User: What is the target?

Expert: It is bL17, a protein of the large ribosomal subunit, from Spirochaetota. The site is mostly a surface of strands, mixing hydrophobic side chains with several arginines, with loops and a little helix alongside.

User: Here is the target: MRHKNGVKQLGRTHSHRKAMFSNMVTSLFKEERIITTKQKGKELKKISEKLITRAKGNLALPEDAQDKRLHNKREVLKMVKNRDVMKKLFEDIALRFRERNGGYTRLYLIGRRPGDAAEMAIVELVERKPKTEAGGSGKAGGKDKAKEKPKDKVKDKKDKKKSKE

And here is the starting design, a 72-residue minibinder: DPEEKEKEEMRQFMVNLYRYMKEYEEFKDEAKELRSLIKRYDEDAGDEELGKESRKEGSEFINRFMKKLQAQ

Predicted starting complex, target first:
Amino acid sequence: MRHKNGVKQLGRTHSHRKAMFSNMVTSLFKEERIITTKQKGKELKKISEKLITRAKGNLALPEDAQDKRLHNKREVLKMVKNRDVMKKLFEDIALRFRERNGGYTRLYLIGRRPGDAAEMAIVELVERKPKTEAGGSGKAGGKDKAKEKPKDKVKDKKDKKKSKE
Amino acid sequence: DPEEKEKEEMRQFMVNLYRYMKEYEEFKDEAKELRSLIKRYDEDAGDEELGKESRKEGSEFINRFMKKLQAQ
């Protein structure tokens, strides 16, 4: 009996740990980067990549496979309980990783925080900063040369007035 | 020496943050500030008063950025 009570306490600790990772992965998908300890970050990376893989699975399903799409969403909801974030995972994040096969997150080691023994890391989605925030217009590169046909052919054509004058 | 090790760990922590931050436009100004702070951290390391101040600034910067990332 007493051992069972100890197991119950351990079970609550396990339950708190699961809730922690649920919150962390939800924050990761919402903010696309979080900071945590190295050990938690390694586990978070595994959890998040499994969820991204499952969300990508919906992209390959035929249009009429609604039951399977719902199943995948319900499985994700077991960890990502915020429905808006779950939708972001399926409708935004999974699409970004459509062409990538694995390696959807990066663990960035920062080192030991001052005054703290814990080794810290940032976990981020690898496709979160596609310079798009800046990129399209800021790239400058090979841009317009292709384009642009000009915008001004308009001018002279007409002078059909050639005319006269 | 544990104190020297802690100073080096803090420096490395700031350098790693800088490498991370410079990849994001929303951190562009903060990354520039951190790069400048790292430079002062190194330049001031041999001066007791200046070094203490730059380490304090570094610690405050780290705390602000970690709060922004909502760690834990």
């Amino acid at each position: 009996m007493r051992h069972k009570n100890g197991v119950k306490q351990l079970g609550r600790t396990h339950s708190h740990r699961k809730a922690m990772f649920s919150n962390m992965v939800t924050s990761l998908f919402k903010e696309e980067r979080i900071i945590t300890t190295k050990q938690k970050g390694k586990e978070l990376k595994k959890i998040s990549e499994k969820l991204i893989t499952r969300a990508k699975g919906n992209l390959a399903l035929p249009e009429d496979a609604q039951d399977k799409r719902l199943h995948n969403k319900r499985e994700v909801l077991k960890m990502v309980k915020n429905r808006d974030v779950m939708k972001k995972l399926f409708e935004d994040i999974a699409l970004r990783f459509r062409e990538r096969n694995g390696g959807y997150t990066r663990l960035y080691l920062i080192g030991r925080r001052p005054g703290d023994a814990a080794e810290m890391a940032i976990v981020e989605l690898v496709e979160r900063k596609p310079k798009t925030e800046a990129g399209g217009s800021g790239k400058a590169g090979g841009k317009d040369k292709a384009k642009e046909k000009p915008k001004d052919k308009v001018k002279d054509k007409k002078d059909k007035k050639k005319s006269k004058e | 020496d544990p104190e020297e090790k802690e100073k080096e760990e803090m420096r490395q922590f700031m350098v790693n943050l800088y490498r991370y931050m410079k990849e994001y436009e929303e951190f562009k100004d903060e990354a520039k500030e951190l790069r400048s702070l790292i430079k002062r951290y190194d330049e001031d390391a041999g001066d007791e008063e200046l070094g203490k101040e730059s380490r304090k600034e570094g610690s405050e910067f780290i705390n602000r950025f970690m709060k922004k990332l909502q760690a834990q």

What are the comparisons based on?

Expert: All structures and binding outcomes are computed, with none measured experimentally. Each variant is compared with its parent, the best design up to that point.

User: Binder L69, in helix 3, rests against target R33, I35 and I122. How does L69→Y look for binding?

Expert: Promising: predicted binding improves, and this becomes the parent. Y69 touches target R33, I34 and I35 and forms a backbone-to-backbone hydrogen bond with I35. The binder shifts, bringing its A71 against target M24 while giving up some interactions with target R112, R113 and R128. The new backbone pairing and packing may outweigh those losses.

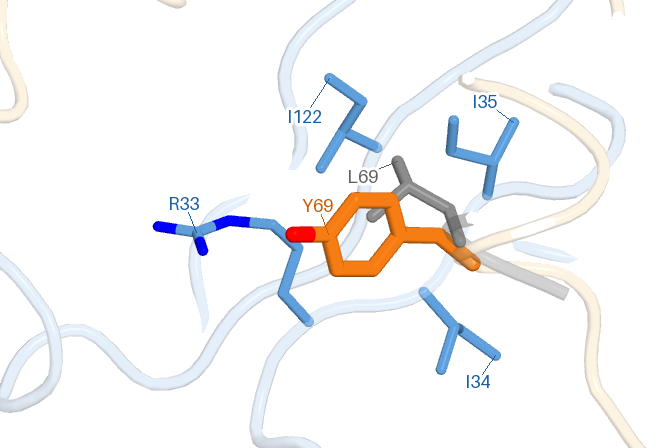
L69→Y beside target R33, I34, I35 and I122, with the old side chain gray, the new one orange and target residues blue. Here and below, any dashes link polar atoms that lie close in one sampled model; only those that persist from model to model count as bonds in the text.

User: Binder A71 now sits in a loop against target M24. Should A71→P be avoided?

Expert: No, it boosts predicted binding and is carried forward. Proline touches the same residue, so the contacts don't explain the gain. Its ring may steady the binder's tail by restricting the backbone.

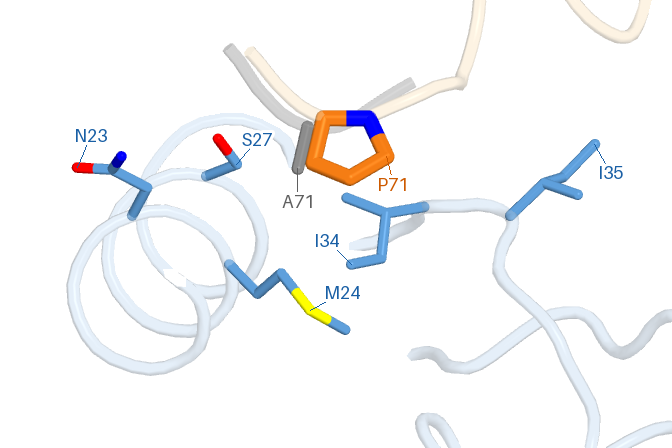
A71→P near target M24, S27 and I34.

User: In a binder loop, Y24 hydrogen-bonds to target E124 and touches target R128, while F27 lies against target R33. Which binds more tightly, the parent or a variant with Y24→L and F27→E?

Expert: The parent, by a wide predicted margin. L24 only grazes target R33 and R128, while E27 forms a salt bridge with R33. That bridge apparently cannot replace the lost packing and hydrogen bond, though neither change can be blamed alone.

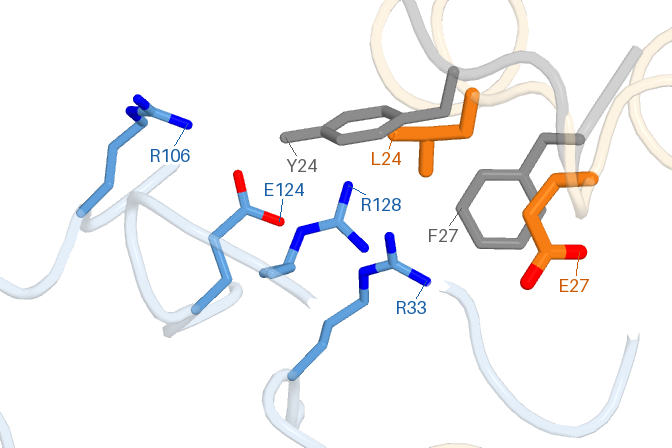
Y24→L and F27→E with target R33, R106, E124 and R128.

User: Binder F13, in helix 1, nestles against target I110 through P114, plus M120. What happens with F13→W?

Expert: Binding is predicted to deteriorate. Tryptophan reaches target I35 and hydrogen-bonds to the backbone of target G111, but leaves P114. The larger ring may fit less comfortably despite its new contacts.

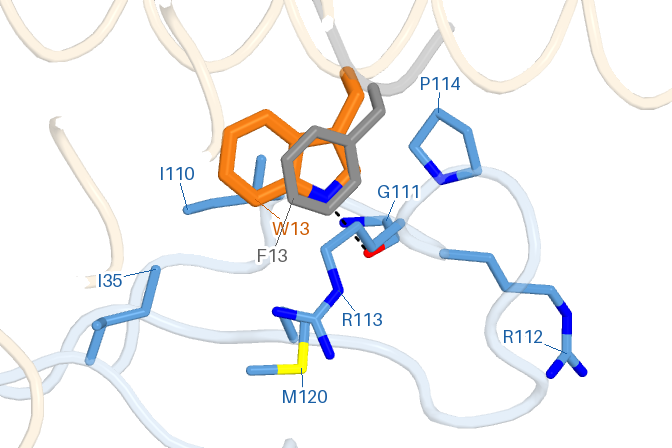
F13→W among target I35, I110 through P114, and M120.

User: Binder E6, also in helix 1, only brushes target G115. How does E6→H look together with F13→Q?

Expert: Poor; modelled binding weakens. H6 meets target P114, but Q13 retains only target R113, and binder N16 loses its hydrogen bond to target I110. Losing the ring's packing is a plausible cause, although the changes aren't separated.

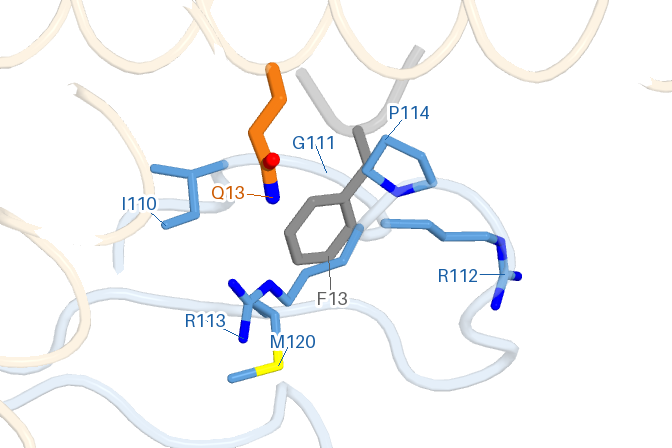
F13→Q beside target I110 through P114 and M120.

User: In helix 1, binder E9 touches target R112. Binder Y20 hydrogen-bonds to target R33 and E124 and lies against Y108 and I122. Should E9→F with Y20→I be avoided?

Expert: Yes, predicted binding drops sharply. F9 touches target R112 and A117, while I20 keeps target Y108 and I122 but makes neither hydrogen bond. The binder also shifts, and its N16 loses a backbone hydrogen bond to target Y108. The missing polar links may matter most, but the result belongs to the pair.

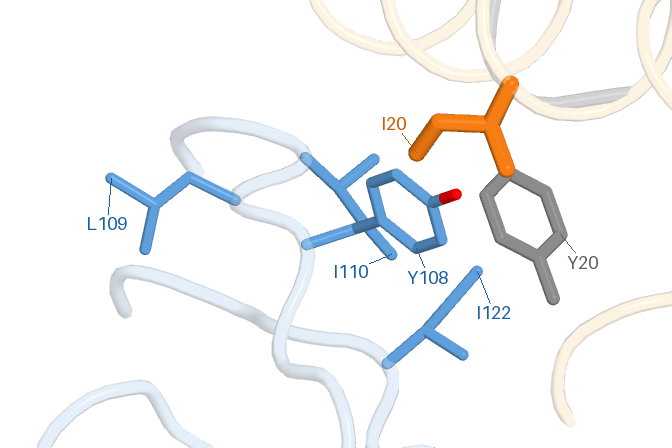
Y20→I near target Y108, I110 and I122, with the old binder laid onto the new pose.

User: Compare F13→Y with the parent, whose ring contacts target I110 through P114 and M120. Which binds more tightly?

Expert: The parent is expected to. Tyrosine keeps all those contacts except P114. Its hydroxyl gains no hydrogen bond to the target, so partly burying it may carry a cost.

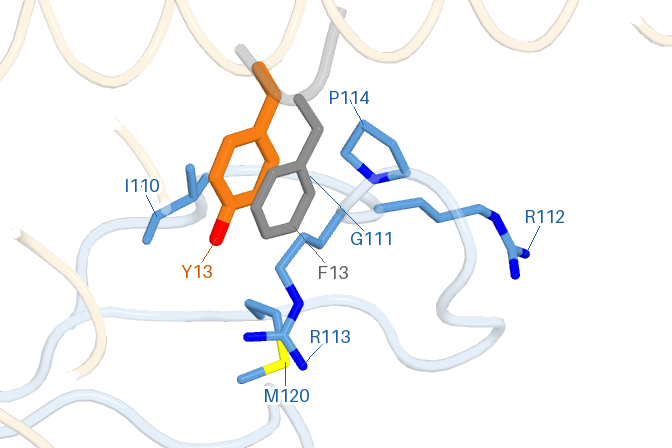
F13→Y with target I110 through P114 and M120.

User: What happens when that same ring is replaced through F13→N?

Expert: Computed binding falls steeply. The binder repositions, with N13 touching target I110 and G111 and hydrogen-bonding to the backbone of R112. A small polar group seems a poor substitute for broad nonpolar contact.

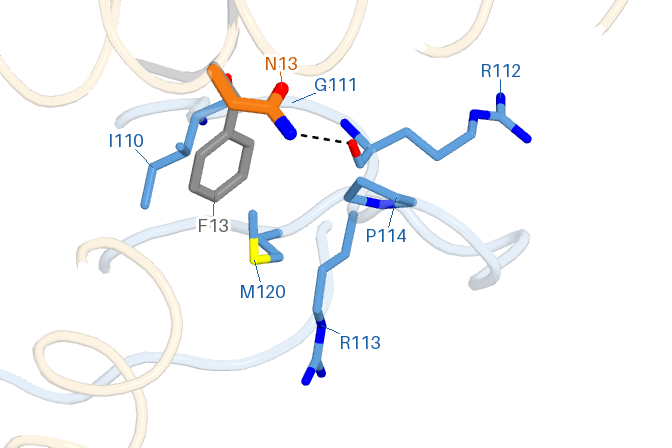
F13→N near target I110 through P114 and M120, with the old binder superimposed on the new pose.

User: Binder E9 still touches target R112, and binder Y24 meets target E124 and R128. How do E9→Y and Y24→R look together?

Expert: Promising: predicted binding improves, and both enter the parent. Y9 lies against target R112 and A117. R24 forms a salt bridge with target E124, though it sits near the like charges of target R33, R106 and R128. The added packing and bridge may outweigh that repulsion, but neither change can take the credit alone.

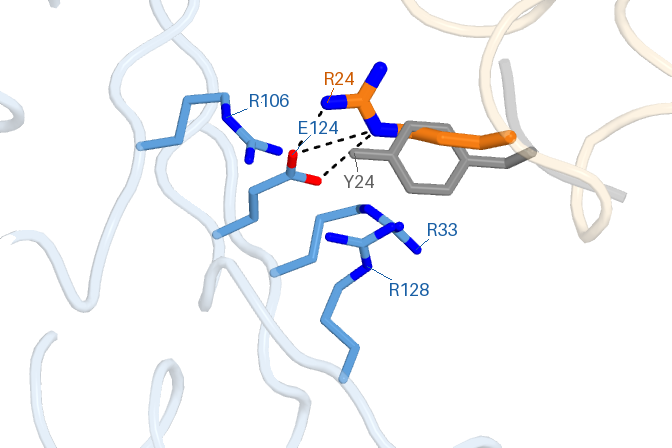
Y24→R among target R33, R106, E124 and R128.

User: Binder F27 leans on just target R33. Should F27→G be avoided?

Expert: Yes, modelled binding drops greatly. Glycine has no stable contact with the target, and new contacts from binder Y20 and Y69 to target R33 don't compensate. An aromatic ring can pair favorably with arginine's flat, charged group, which may be what is lost.

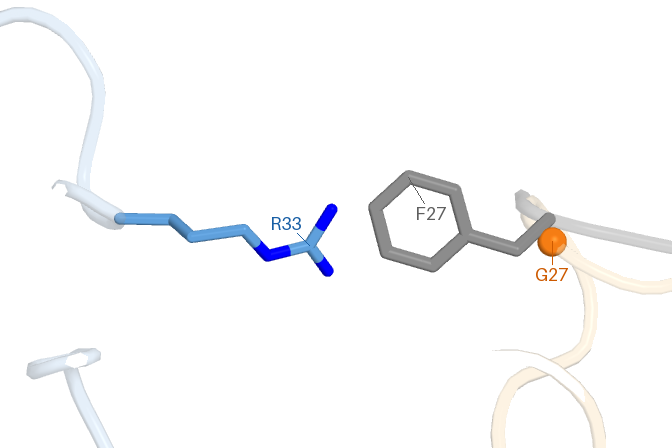
F27→G beside target R33.

User: Binder Y20 hydrogen-bonds to target R33 and E124 and touches Y108 and I122. Which binds more tightly, Y20→W or the parent?

Expert: The parent, in the prediction. Tryptophan touches all those residues and keeps the bond to E124, but not the one to R33. Binder F13 also loses contact with target G111. Tyrosine's hydroxyl can both donate and accept hydrogen bonds, which probably suits this spot better than tryptophan's donor-only NH.

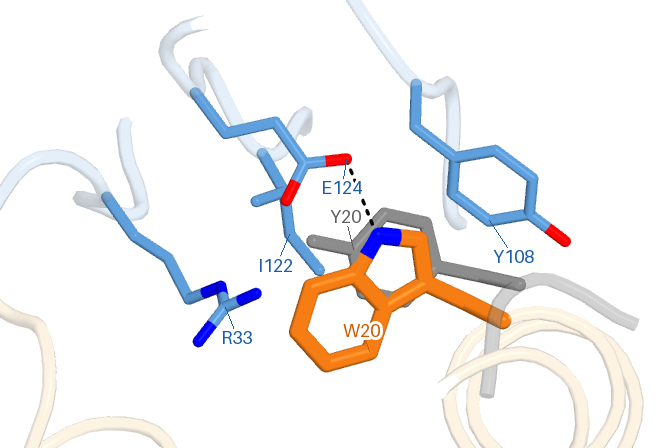
Y20→W with target R33, Y108, I122 and E124.

User: What happens with F13→A, at the position facing target I110 through P114 and M120?

Expert: Binding is expected to weaken severely. Alanine reaches only target I110. Binder Y9 also loses target A117, binder I62 loses target P114, and binder Q72 loses its hydrogen bond to target S27. A methyl group probably leaves a gap that loosens the wider interface.

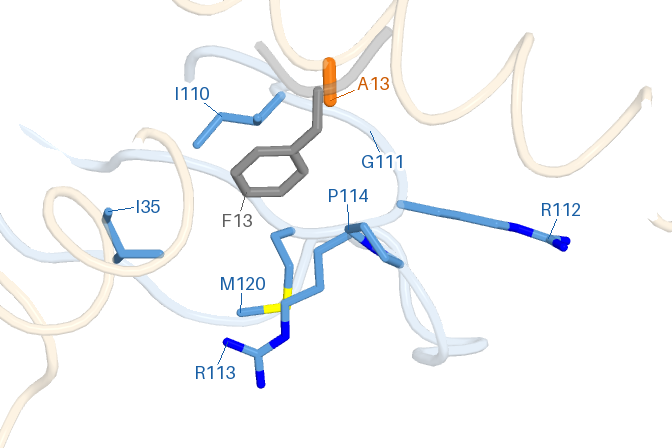
F13→A among target I35, I110 through P114, and M120.

User: Back at the binder ring that touches target R33, how does F27→S look?

Expert: Very poor; predicted binding deteriorates greatly. Serine makes no lasting target contact. Since it fares like glycine, the missing ring is a likelier explanation than glycine's unusual flexibility.

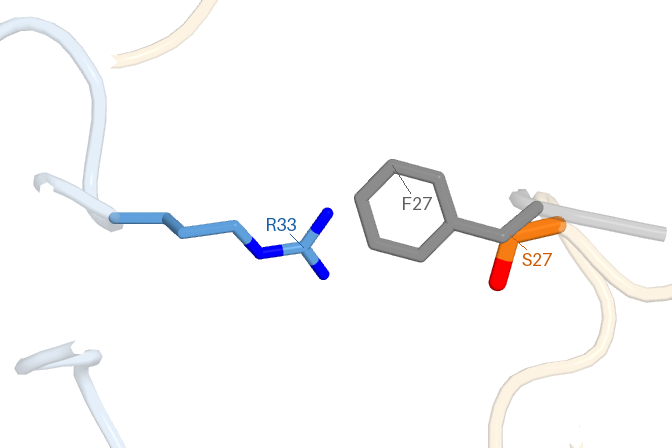
F27→S next to target R33.

User: Binder N16, in helix 1, touches target I110 and hydrogen-bonds to its backbone. Should N16→Y be avoided?

Expert: Yes, computed binding falls sharply. Tyrosine contacts target I110 and G111, but the hydrogen bond disappears. A short amide seems better suited to the strand's exposed backbone than a bulky ring.

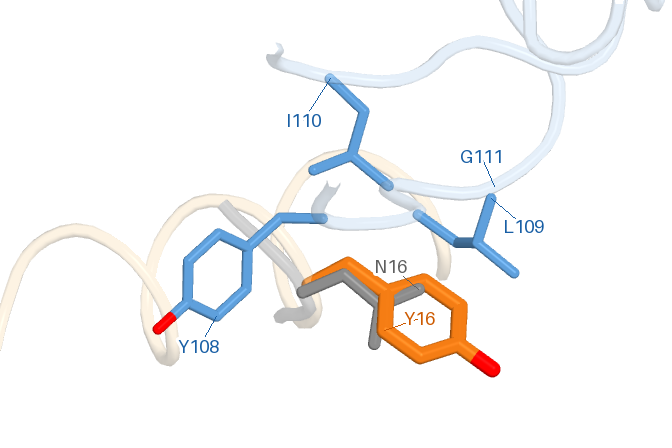
N16→Y alongside target Y108 through G111.

User: Compare F27→Q with the parent and its phenylalanine against target R33. Which binds more tightly?

Expert: The parent is predicted to, by far. Glutamine hardly reaches R33. Even this longer polar side chain apparently cannot stand in for an aromatic face.

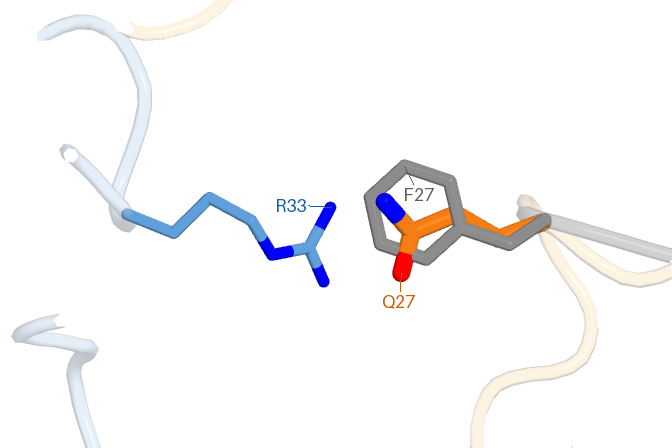
F27→Q near target R33, with the old binder laid onto the new pose.

User: What happens with N16→L, where the binder's amide bonds to the backbone of target I110?

Expert: Predicted binding declines. Leucine still touches I110, but its side chain cannot hydrogen-bond, and binder F13 loses target G111. Both replacements at 16 thus point to that bond. Leucine may cost less than tyrosine because it is nearer asparagine's size.

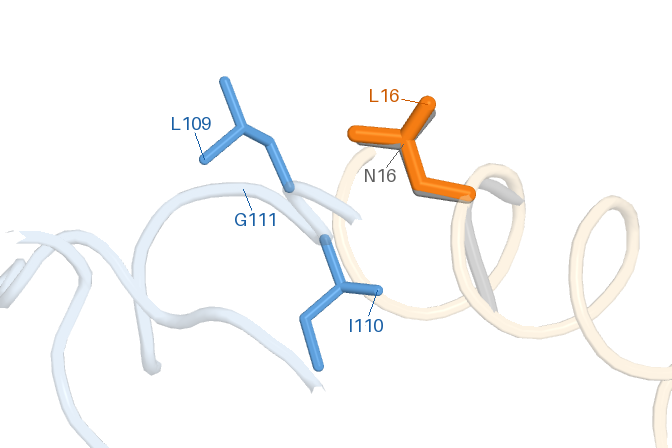
N16→L beside target L109, I110 and G111.

User: How does F13→E look, in place of the ring against target I110 through P114 and M120?

Expert: Very poor; modelled binding is much weaker. The binder cannot be placed reliably, so the new contacts are unknown. Despite the nearby target arginines, burying a charge beside hydrophobic residues is probably costly.

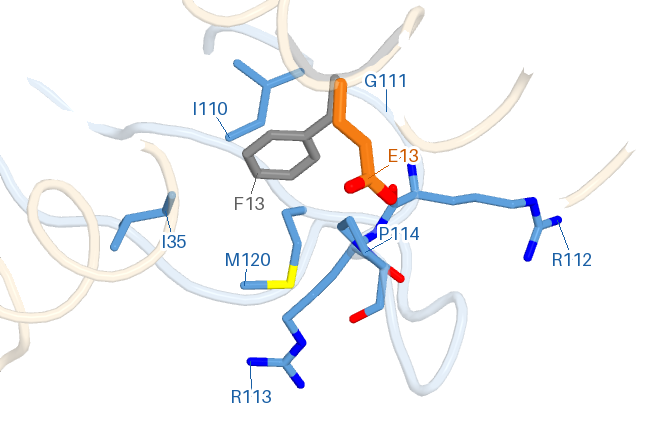
F13→E near target I110 through P114 and M120, with the variant laid onto the earlier design's pose.

User: Should F13→M, facing those same target residues, be avoided?

Expert: Not necessarily; it is predicted to be about neutral, and the parent keeps F13. Methionine touches target I110, R112, R113 and M120. Binder L17 gains target I110, while binder I62 and M66 lose target P114 and R113, respectively. A flexible, nonpolar chain seems to fill the space adequately. Methionine also misses P114, so that loss alone is unlikely to explain the tryptophan and tyrosine results.

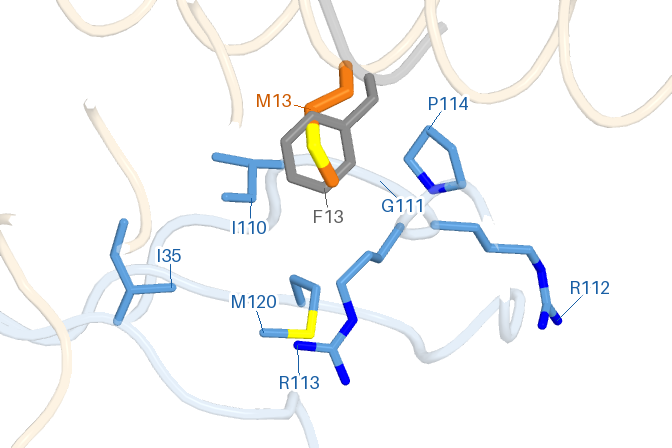
F13→M among target I35, I110 through P114, and M120.

User: Which design is best overall?

Expert: The one carrying L69→Y, A71→P, E9→Y and Y24→R. It is predicted to bind far better than the start, and its interface is modelled with confidence.

Its sequence is: DPEEKEKEYMRQFMVNLYRYMKEREEFKDEAKELRSLIKRYDEDAGDEELGKESRKEGSEFINRFMKKYQPQ

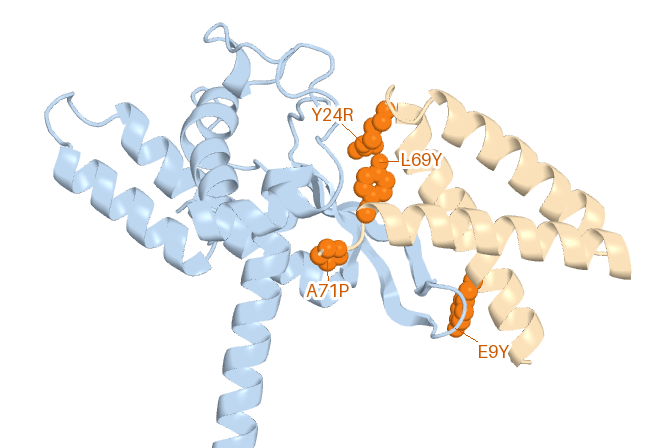
The whole final complex, with the target pale blue, the binder pale orange and side chains that differ from the start as orange spheres.

User: What does this target want from a binder?

Expert: The predictions favor a sizeable nonpolar side chain at binder position 13, phenylalanine or methionine, against the target's I110 to R113 stretch and M120. They favor asparagine at binder 16 to bond with the backbone of target I110, tyrosine at binder 20 to link target R33 and E124, and phenylalanine at binder 27 against target R33.

Near the binder's end, they favor Y69 along target R33 to I35 and P71 beside target M24. Binder Y9, against target R112 and A117, and binder R24, bridging to target E124, are supported only as a pair.

On the binder, they argue against small, polar, charged or oversized residues at 13, trading the amide at 16 for bulk, tryptophan at 20, and glycine or polar replacements at 27. In these models, a new hydrogen bond or salt bridge does not reliably repay the loss of close packing.